# Designing a minibinder against a LIM domain protein

The target is a LIM zinc-binding domain-containing protein from Ecdysozoa.

Target sequence: MDQVYHIRCFRCSICNRMLQGLPFYALDGKPYCEDDYLNTLEKCCVCNRPILDRILRATGKPYHAECFTCTVCGKGLEGIPFTVDSGNQIHCIEDFNKKFAPRCSVCDKPIIPEPNQPNTVRVVALDRNFHVSCYKCEDCGLLLSSQAEGRGCYPLDEHILCRNCNARRVRQLTASVC

Starting minibinder sequence: GVVEYWPPFYFVFYDDPDDKEIEAFANYLLRQKVDREGRIEMLRWWIRYLEEFKNYPNAQKYIEALRELLRRLEA

A model of the two together, with the target as the first chain:
């Protein structure tokens, strides 16, 4: 005769209601009723309901997977790149670029990523945007690069020029004044 | 001229990622069209970004996967 039985009151750690025959949850070894357990969970910032499944974290905020979608097209964004606008609205890359892509000052086409790329390279000069391949001297068409010494932009009167064409225009301006 | 990437992009991170989810993120970064030096700088940027979220559960699993890739590229 070695059996000792224990009398235990299984009660919610918050509201103290009896949990016998009811669904209950354990958190850090303490029992909770369903309502109080749900109130301890992080809430999805889209639907404002508790997250019982996996928590997706994006931009420092918690989400349900099914709630994490592009604000424009409704596409699920789990496992693929996304971005946010200035109002912190979630966009797939495609829809973000449709709304906000800068336009190249040379070809007047939007600067958008290739398919399956989340971003692309742009050149910014004189508050203007350029494709890398469009960033050329306005006078001679030389492809410019700020990465190579002497191959960058030498601006004059809001014109994008190479070093040689800048120097030529400066000589012409000074000669006409004299 | 300033050369920059546009737009900024982000990924969803899980509190409890499995190895396939970690690998998917790392492989996506490896597929980006950059040269070797650009890829090294990209990996370092993502490691720094994830380190700001050290209090997220298991951010270190993502960081360690990226550090391993960085070691291979720098070897």
């Amino acid at each position: 005769m070695d059996q000792v039985y224990h009398i235990r009151c299984f009660r919610c750690s918050i509201c103290n209601r009896m949990l016998q025959g009811l669904p209950f949850y354990a958190l850090d070894g303490k029992p909770y009723c369903e309502d109080d357990y749900l109130n301890t969970l992080e809430k999805c910032c889209v639907c404002n309901r508790p997250i019982l499944d996996r928590i997706l974290r994006a931009t420092g905020k918690p989400y349900h997977a099914e709630c994490f979608t592009c604000t424009v097209c409704g596409k699920g964004l789990e496992g693929i790149p996304f971005t946010v606008d200035s109002g912190n609205q979630i966009h797939c890359i495609e829809d973000f670029n449709k709304k906000f892509a800068p336009r190249c000052s040379v070809c007047d086409k939007p600067i958008i990523p290739e398919p399956n790329q989340p971003n692309t390279v742009r050149v910014v000069a004189l508050d203007r945007n350029f494709h890398v391949s469009c960033y050329k001297c306005e006078d001679c068409g030389l492809l410019l690069s700020s990465q190579a010494e002497g191959r960058g932009c030498y601006p004059l009167d809001e014109h994008i020029l190479c070093r040689n064409c800048n120097a030529r225009r400066v000589r012409q301006l000074t000669a006409s004044v004299c | 001229g300033v050369v920059e990437y546009w737009p900024p992009f982000y990924f969803v991170f899980y509190d409890d990622p499995d190895d396939k989810e970690i690998e998917a993120f790392a492989n996506y970064l490896l597929r980006q069209k950059v040269d070797r030096e650009g890829r090294i700088e990209m990996l370092r940027w993502w490691i720094r970004y994830l380190e700001e979220f050290k209090n997220y559960p298991n951010a270190q699993k993502y960081i360690e996967a990226l550090r391993e890739l960085l070691r291979r590229l720098e070897a």

All structures and effects described here are computed predictions and may not reflect real binding.

## The binder's central loop and its neighbours

Problem: What does Pro7Met/Phe11Glu, in the loop after the binder's first strand, do to the starting design?

Solution: Predicted affinity falls sharply, and the binder can no longer be placed reliably. In the parent sequence, Pro7 rests against target Phe96 and Asn119, and Phe11 covers target Ile80 and Pro81. Methionine loosens the backbone and glutamate brings charge to a nonpolar patch, so either could be responsible.

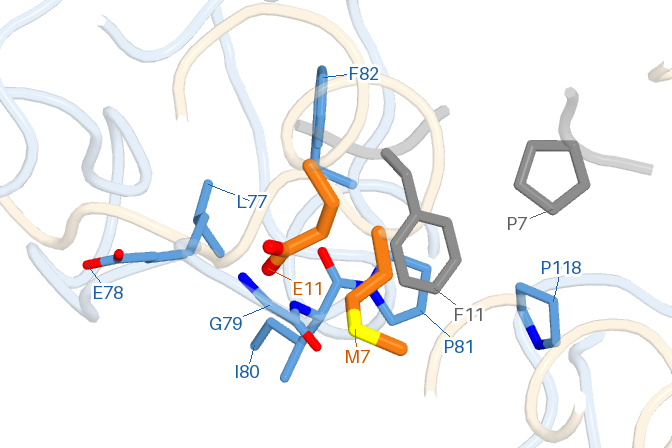
Pro7Met/Phe11Glu is overlaid on the earlier pose near target Ile80, Pro81 and Phe82, with old side chains gray, new ones orange and target residues blue. These views use one predicted model apiece and draw its polar contacts as dashes; the text goes by what most predictions agree on, which may be fewer bonds.

Problem: How does Pro7Asn fare on its own?

Solution: It underperforms badly in silico, again without a dependable binding position. Changing Pro7 is therefore enough to upset the complex. Its rigid ring probably shapes the turn out of the strand while giving target Phe96 a nonpolar partner, and asparagine offers neither property.

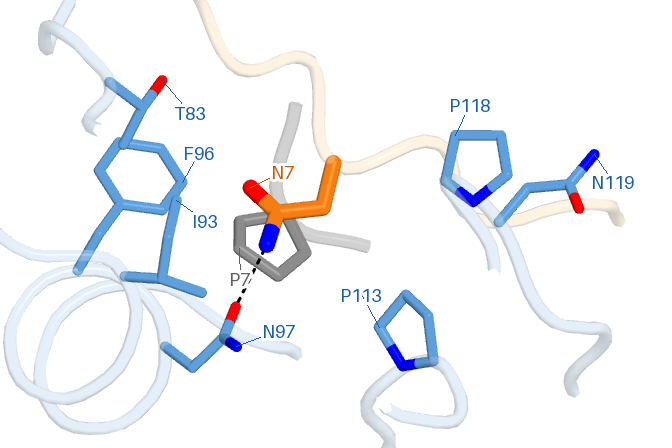
Pro7Asn is shown with target Thr83, Phe96 and Asn119.

Problem: What follows from Phe53Gln, in a loop much further along the binder?

Solution: Predicted affinity rises, and this design becomes the parent sequence. Phe53 has no consistent target contact, and glutamine only grazes target Gly60. The gains are next door: binder Asn55 makes a backbone hydrogen bond to target Arg57, binder Tyr56 hydrogen bonds to the backbone of target Ala58, and binder Pro57 leans on target Arg57. Removing the bulky ring may let this loop settle closer.

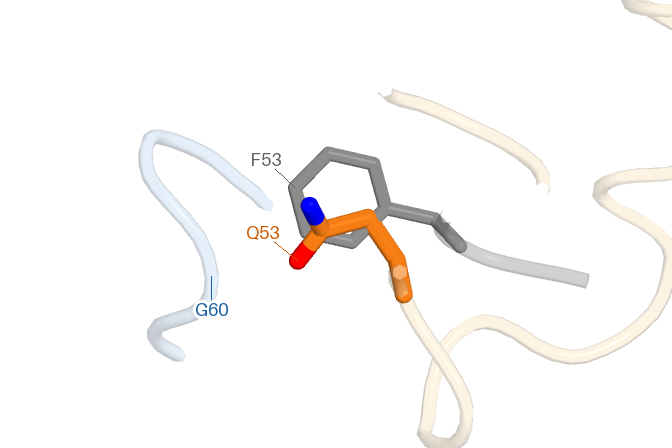
Phe53Gln is shown beside target Gly60.

## The strand pairing and the adjoining loop

Problem: What is the effect of Val3Glu, in the binder's first strand?

Solution: The design underperforms in silico. Val3 only brushes target Val121, Arg122 and Ser146, whereas glutamate forms a backbone hydrogen bond and a salt bridge with Arg122 and meets target Val124. These apparent gains do not explain the result. In the parent sequence, binder Glu4 already engages Arg122, so another glutamate may compete with it, and valine is also the better strand former.

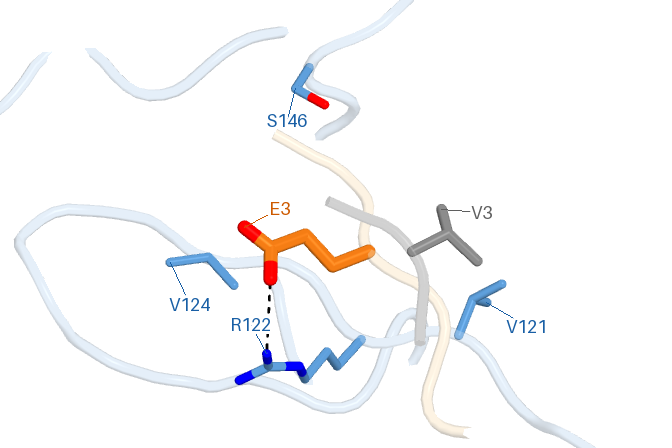
Val3Glu is shown with target Val121, Arg122, Val124 and Ser146.

Problem: What happens with Val3Glu/Pro8Arg, which also alters the loop after the strand?

Solution: Predicted affinity falls. Arg8 keeps the backbone hydrogen bond that Pro8 makes to target Thr83. Glu3 again engages target Arg122, while binder Glu4 loses its hydrogen bond and salt bridge there, and binder Gly1 replaces Val2 opposite target Val124. The strand has apparently slipped by a residue, a change of register. Since Val3Glu alone also loses ground, the effect of Arg8 is unclear.

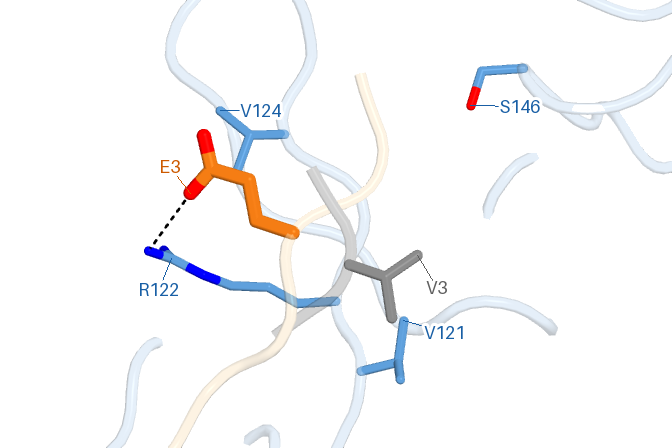
Val3Glu is shown among target Val121, Arg122, Val124 and Ser146.

Problem: How does Trp6Ser/Val12Pro, spanning the binder's strand and central loop, compare with the parent sequence?

Solution: It underperforms in silico. Trp6 lies against target Phe96, Pro102 and Arg122 and pairs its backbone with target Thr120, but serine is left touching target Asn119. The register slips, with binder Val3 taking Arg122 from Glu4. Pro12 keeps valine's contacts with target Leu56 and Phe68 and adds Glu78 and Phe82. Losing the large ring is a plausible cause, though this design cannot separate the substitutions.

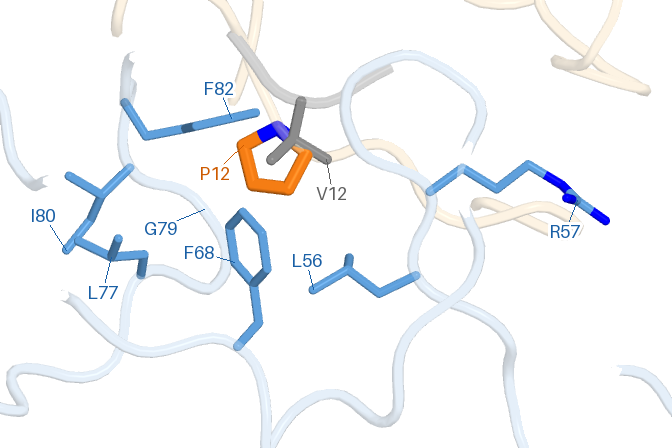
Val12Pro is shown with target Leu56, Phe68 and Phe82.

Problem: What does Asp16Gln do, further along the binder's central loop?

Solution: Predicted affinity drops. The backbone hydrogen bond to target Arg54 survives, and binder Asp15 gains contact with target Ile55. However, binder Tyr56 loses its hydrogen bonds to the backbone of target Ala58 and Gly60, and binder Pro57 leaves target Arg57. A negative charge near Arg54 may help position this whole side of the binder.

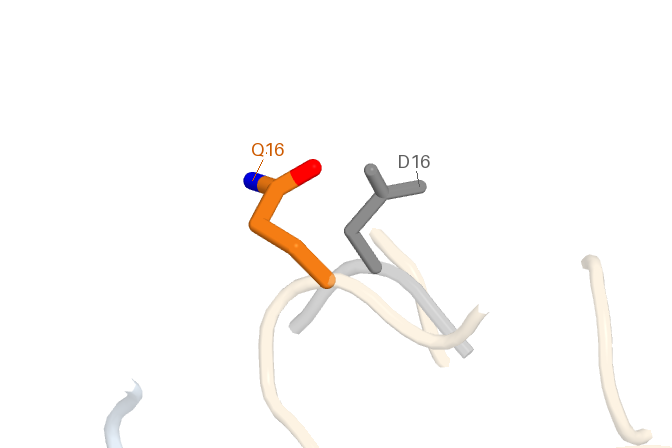
Asp16Gln is shown with no target residue close enough to be drawn.

Problem: What is the result of Trp6Lys/Val12Met, in the binder's strand and central loop?

Solution: Predicted affinity falls steeply. Like serine, lysine gives up tryptophan's contacts for target Asn119, and the register slips. Methionine keeps target Leu56 and Phe68 and also reaches Arg57, Ala58, Tyr63 and Phe82, yet the wider contact does not save the design. Positive charge near target Arg122 or crowding around Met12 could each contribute.

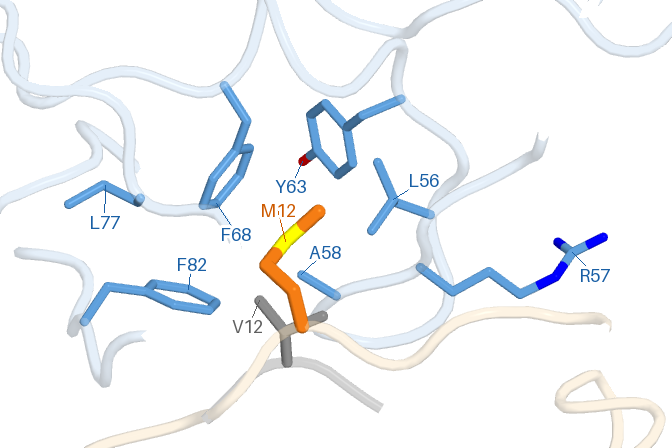
Val12Met is shown with target Leu56, Tyr63, Phe68 and Phe82.

## Charged and polar contacts around the interface

Problem: How does the design respond to Asp15Phe, in the binder's central loop?

Solution: It underperforms by a wide margin in silico, and its placement becomes uncertain. Asp15 forms a salt bridge with target Arg57, while lying near the like charge of target Glu42. Phenylalanine removes both attraction and repulsion. The salt bridge seems to matter more, and a bulky nonpolar ring probably suits this charged spot poorly.

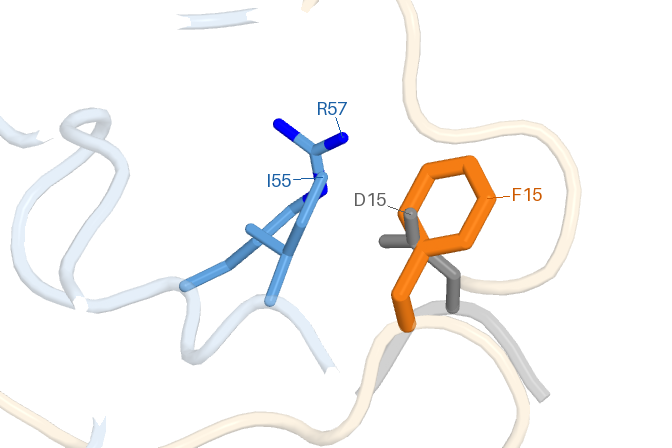
Asp15Phe is overlaid on the earlier pose beside target Ile55 and Arg57.

Problem: What comes of Val2Glu/Gln32Leu, in the binder's strand and the loop after its first helix?

Solution: This design outperforms the parent sequence in silico and replaces it, carrying Phe53Gln along. Glu2 keeps valine's backbone hydrogen bond with target Val124, and Leu32 touches target Pro118 as glutamine does. Binder Pro57 loses contact with target Arg57, so the contacts offer no clear explanation. Leucine may suit the nonpolar proline better, but neither substitution is tested alone.

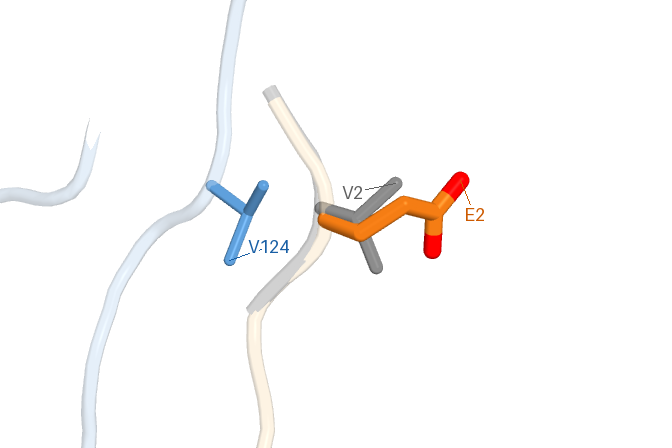
Val2Glu is shown beside target Val124.

Problem: What does Tyr14Phe, which removes a hydroxyl group from the binder's central loop, do?

Solution: Predicted affinity falls a long way. The ring still lies against target Arg54, Leu56 and Glu78, but the hydrogen bond to Glu78 is gone. New contacts, including binder Tyr10 with target Thr59 and binder Val12 with target Phe82, do not compensate. The hydroxyl probably secures the ring and gives the nearby carboxylate a polar partner.

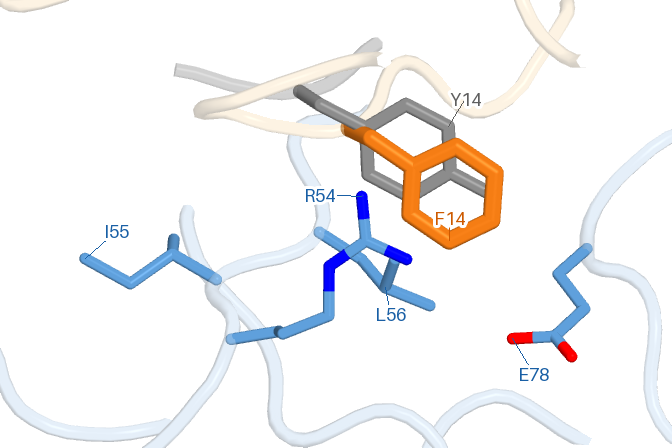
Tyr14Phe is shown with target Arg54, Ile55, Leu56 and Glu78.

Problem: How does Val34Arg, in the loop after the binder's first helix, fare?

Solution: It underperforms in silico. Neither residue contacts the target consistently, but the neighbouring binder Lys33 loses its backbone hydrogen bond and packing with target Gln117. Binder Tyr10 and Pro57 gain contacts with target Thr59 and Arg57, respectively, without making up the difference. Valine may help hold the loop that presents Lys33.

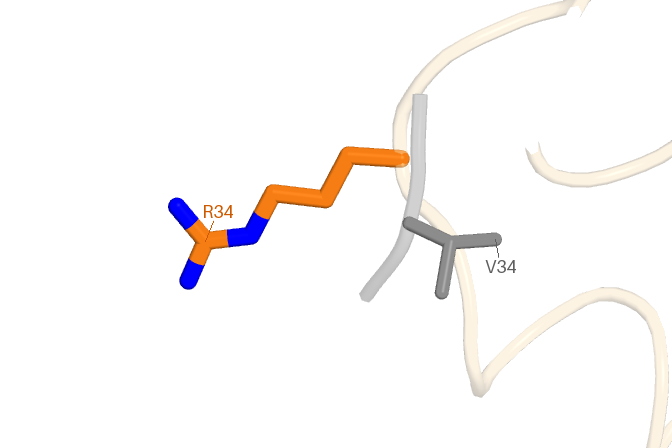
Val34Arg is shown with the old binder overlaid on the new pose and no target residue near enough to draw.

## The strand and its supporting positions

Problem: What does Trp6Ser/Val12Pro do now that the parent sequence carries Glu2 and Leu32?

Solution: Predicted affinity falls, as before. Ser6 touches target Asn119 in place of tryptophan's partners, while Pro12 again adds target Glu78 and Phe82. Binder Gly1 and Val3 take over the backbone pairing from Glu2 and Glu4, so the newer parent sequence does not prevent the slip.

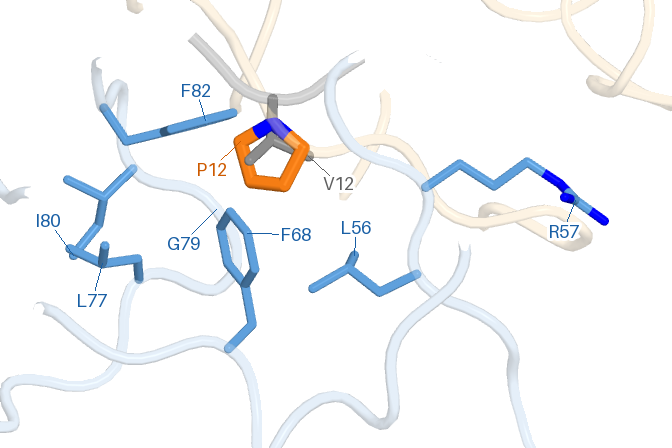
Val12Pro is shown among target Leu56, Phe68, Ile80 and Phe82.

Problem: What is the effect of Pro17Tyr, in the loop before the binder's first helix?

Solution: The design underperforms in silico. Both residues make only glancing contact with target Arg54, but binder Asp16 exchanges its backbone hydrogen bond to that arginine for simple packing. A new hydrogen bond from binder Gly1 to target Tyr135 does not offset this. Proline likely holds the backbone of Asp16 in a useful orientation.

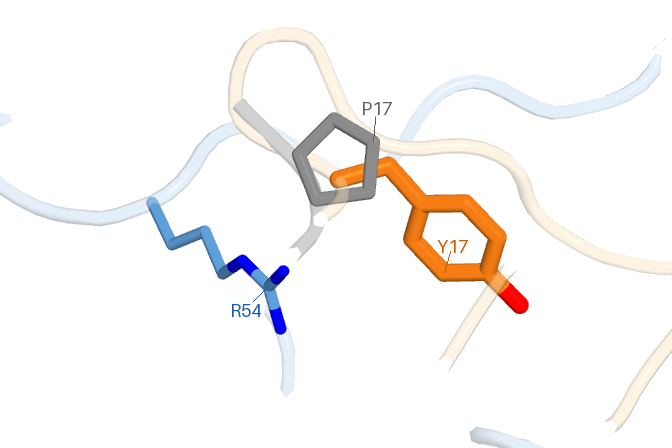
Pro17Tyr is shown beside target Arg54.

Problem: How does Trp6Ser behave alone, with binder Val12 left in place?

Solution: Predicted affinity declines. Serine hydrogen bonds to the backbone of target Pro118 and touches Asn119, but the contacts with target Phe96, Pro102, Arg122 and Thr120 disappear. The register slips and binder Glu4 loses its salt bridge. This substitution is thus sufficient for the shift, suggesting that tryptophan's broad ring anchors the strand.

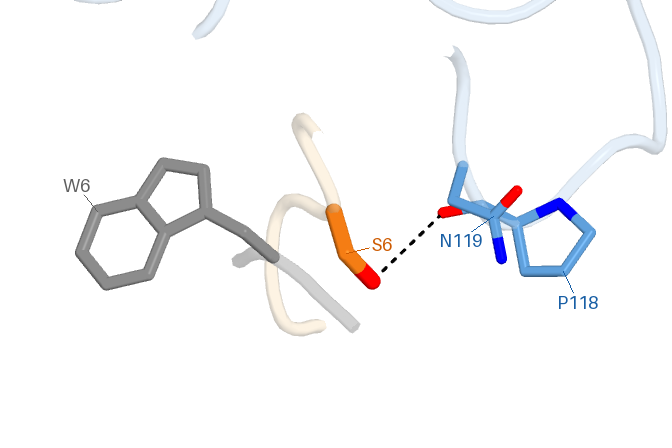
Trp6Ser is shown near target Pro118 and Asn119, with the old binder overlaid on the new pose.

Problem: What happens with Val3Glu/Glu41Met, in the binder's strand and second helix?

Solution: It underperforms heavily in silico. Glu3 once more claims the backbone hydrogen bond and salt bridge with target Arg122 at the expense of binder Glu4, and binder Gly1 replaces Glu2 opposite target Val124. Position 41 has no lasting target contact with either side chain. The loss exceeds that of Val3Glu alone, but the parent sequence also differs, so Met41 cannot be singled out.

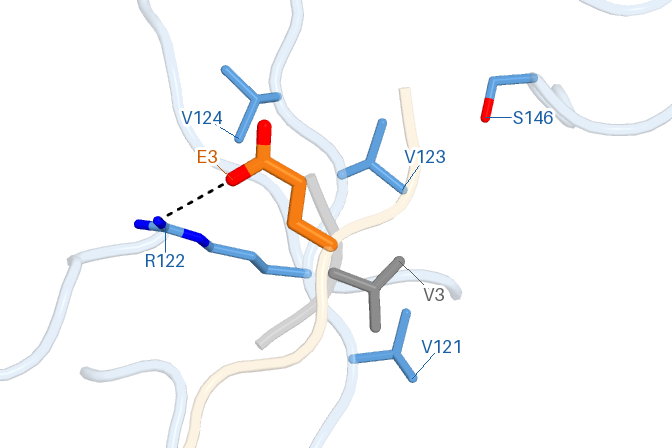
Val3Glu is shown with target Val121, Arg122, Val123, Val124 and Ser146.

## What the target wants from a binder

The best design carries Val2Glu/Gln32Leu/Phe53Gln. It far outperforms the starting design in silico, and its interface is predicted with confidence.

Final sequence: GEVEYWPPFYFVFYDDPDDKEIEAFANYLLRLKVDREGRIEMLRWWIRYLEEQKNYPNAQKYIEALRELLRRLEA

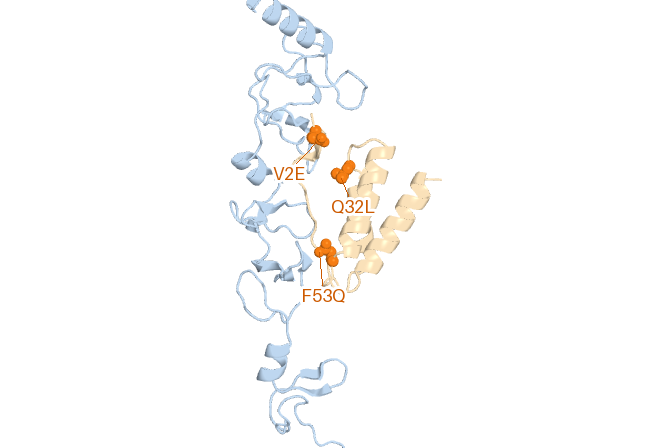
The final complex is shown with the target pale blue, the binder pale orange and side chains that differ from the start as orange spheres.

The predictions favor a binder strand held in register along target Thr120 to Val124, with binder Glu4 facing target Arg122 and valine preferred to glutamate at position 3. A large aromatic at position 6 covers target Phe96 and Pro102, and a rigid proline follows at position 7.

In the central loop, the modelled interface uses nonpolar rings at binder positions 9 to 11 against target Ile80 to Phe82, and a compact valine at position 12 against target Leu56 and Phe68. It favors Tyr14 with its hydroxyl toward target Glu78, and aspartates at positions 15 and 16 toward target Arg57 and Arg54. Around the edges, the predictions favor Pro17, Val34 and Gln53, which seem to act by positioning their neighbours, and Glu2 with Leu32 as a pair.

The changes to avoid are those that shift the strand's register, replace Pro7 or Pro17, or remove the polar partners of target Arg54, Arg57 and Glu78. Extra contacts at a substituted position do not by themselves signal higher predicted affinity.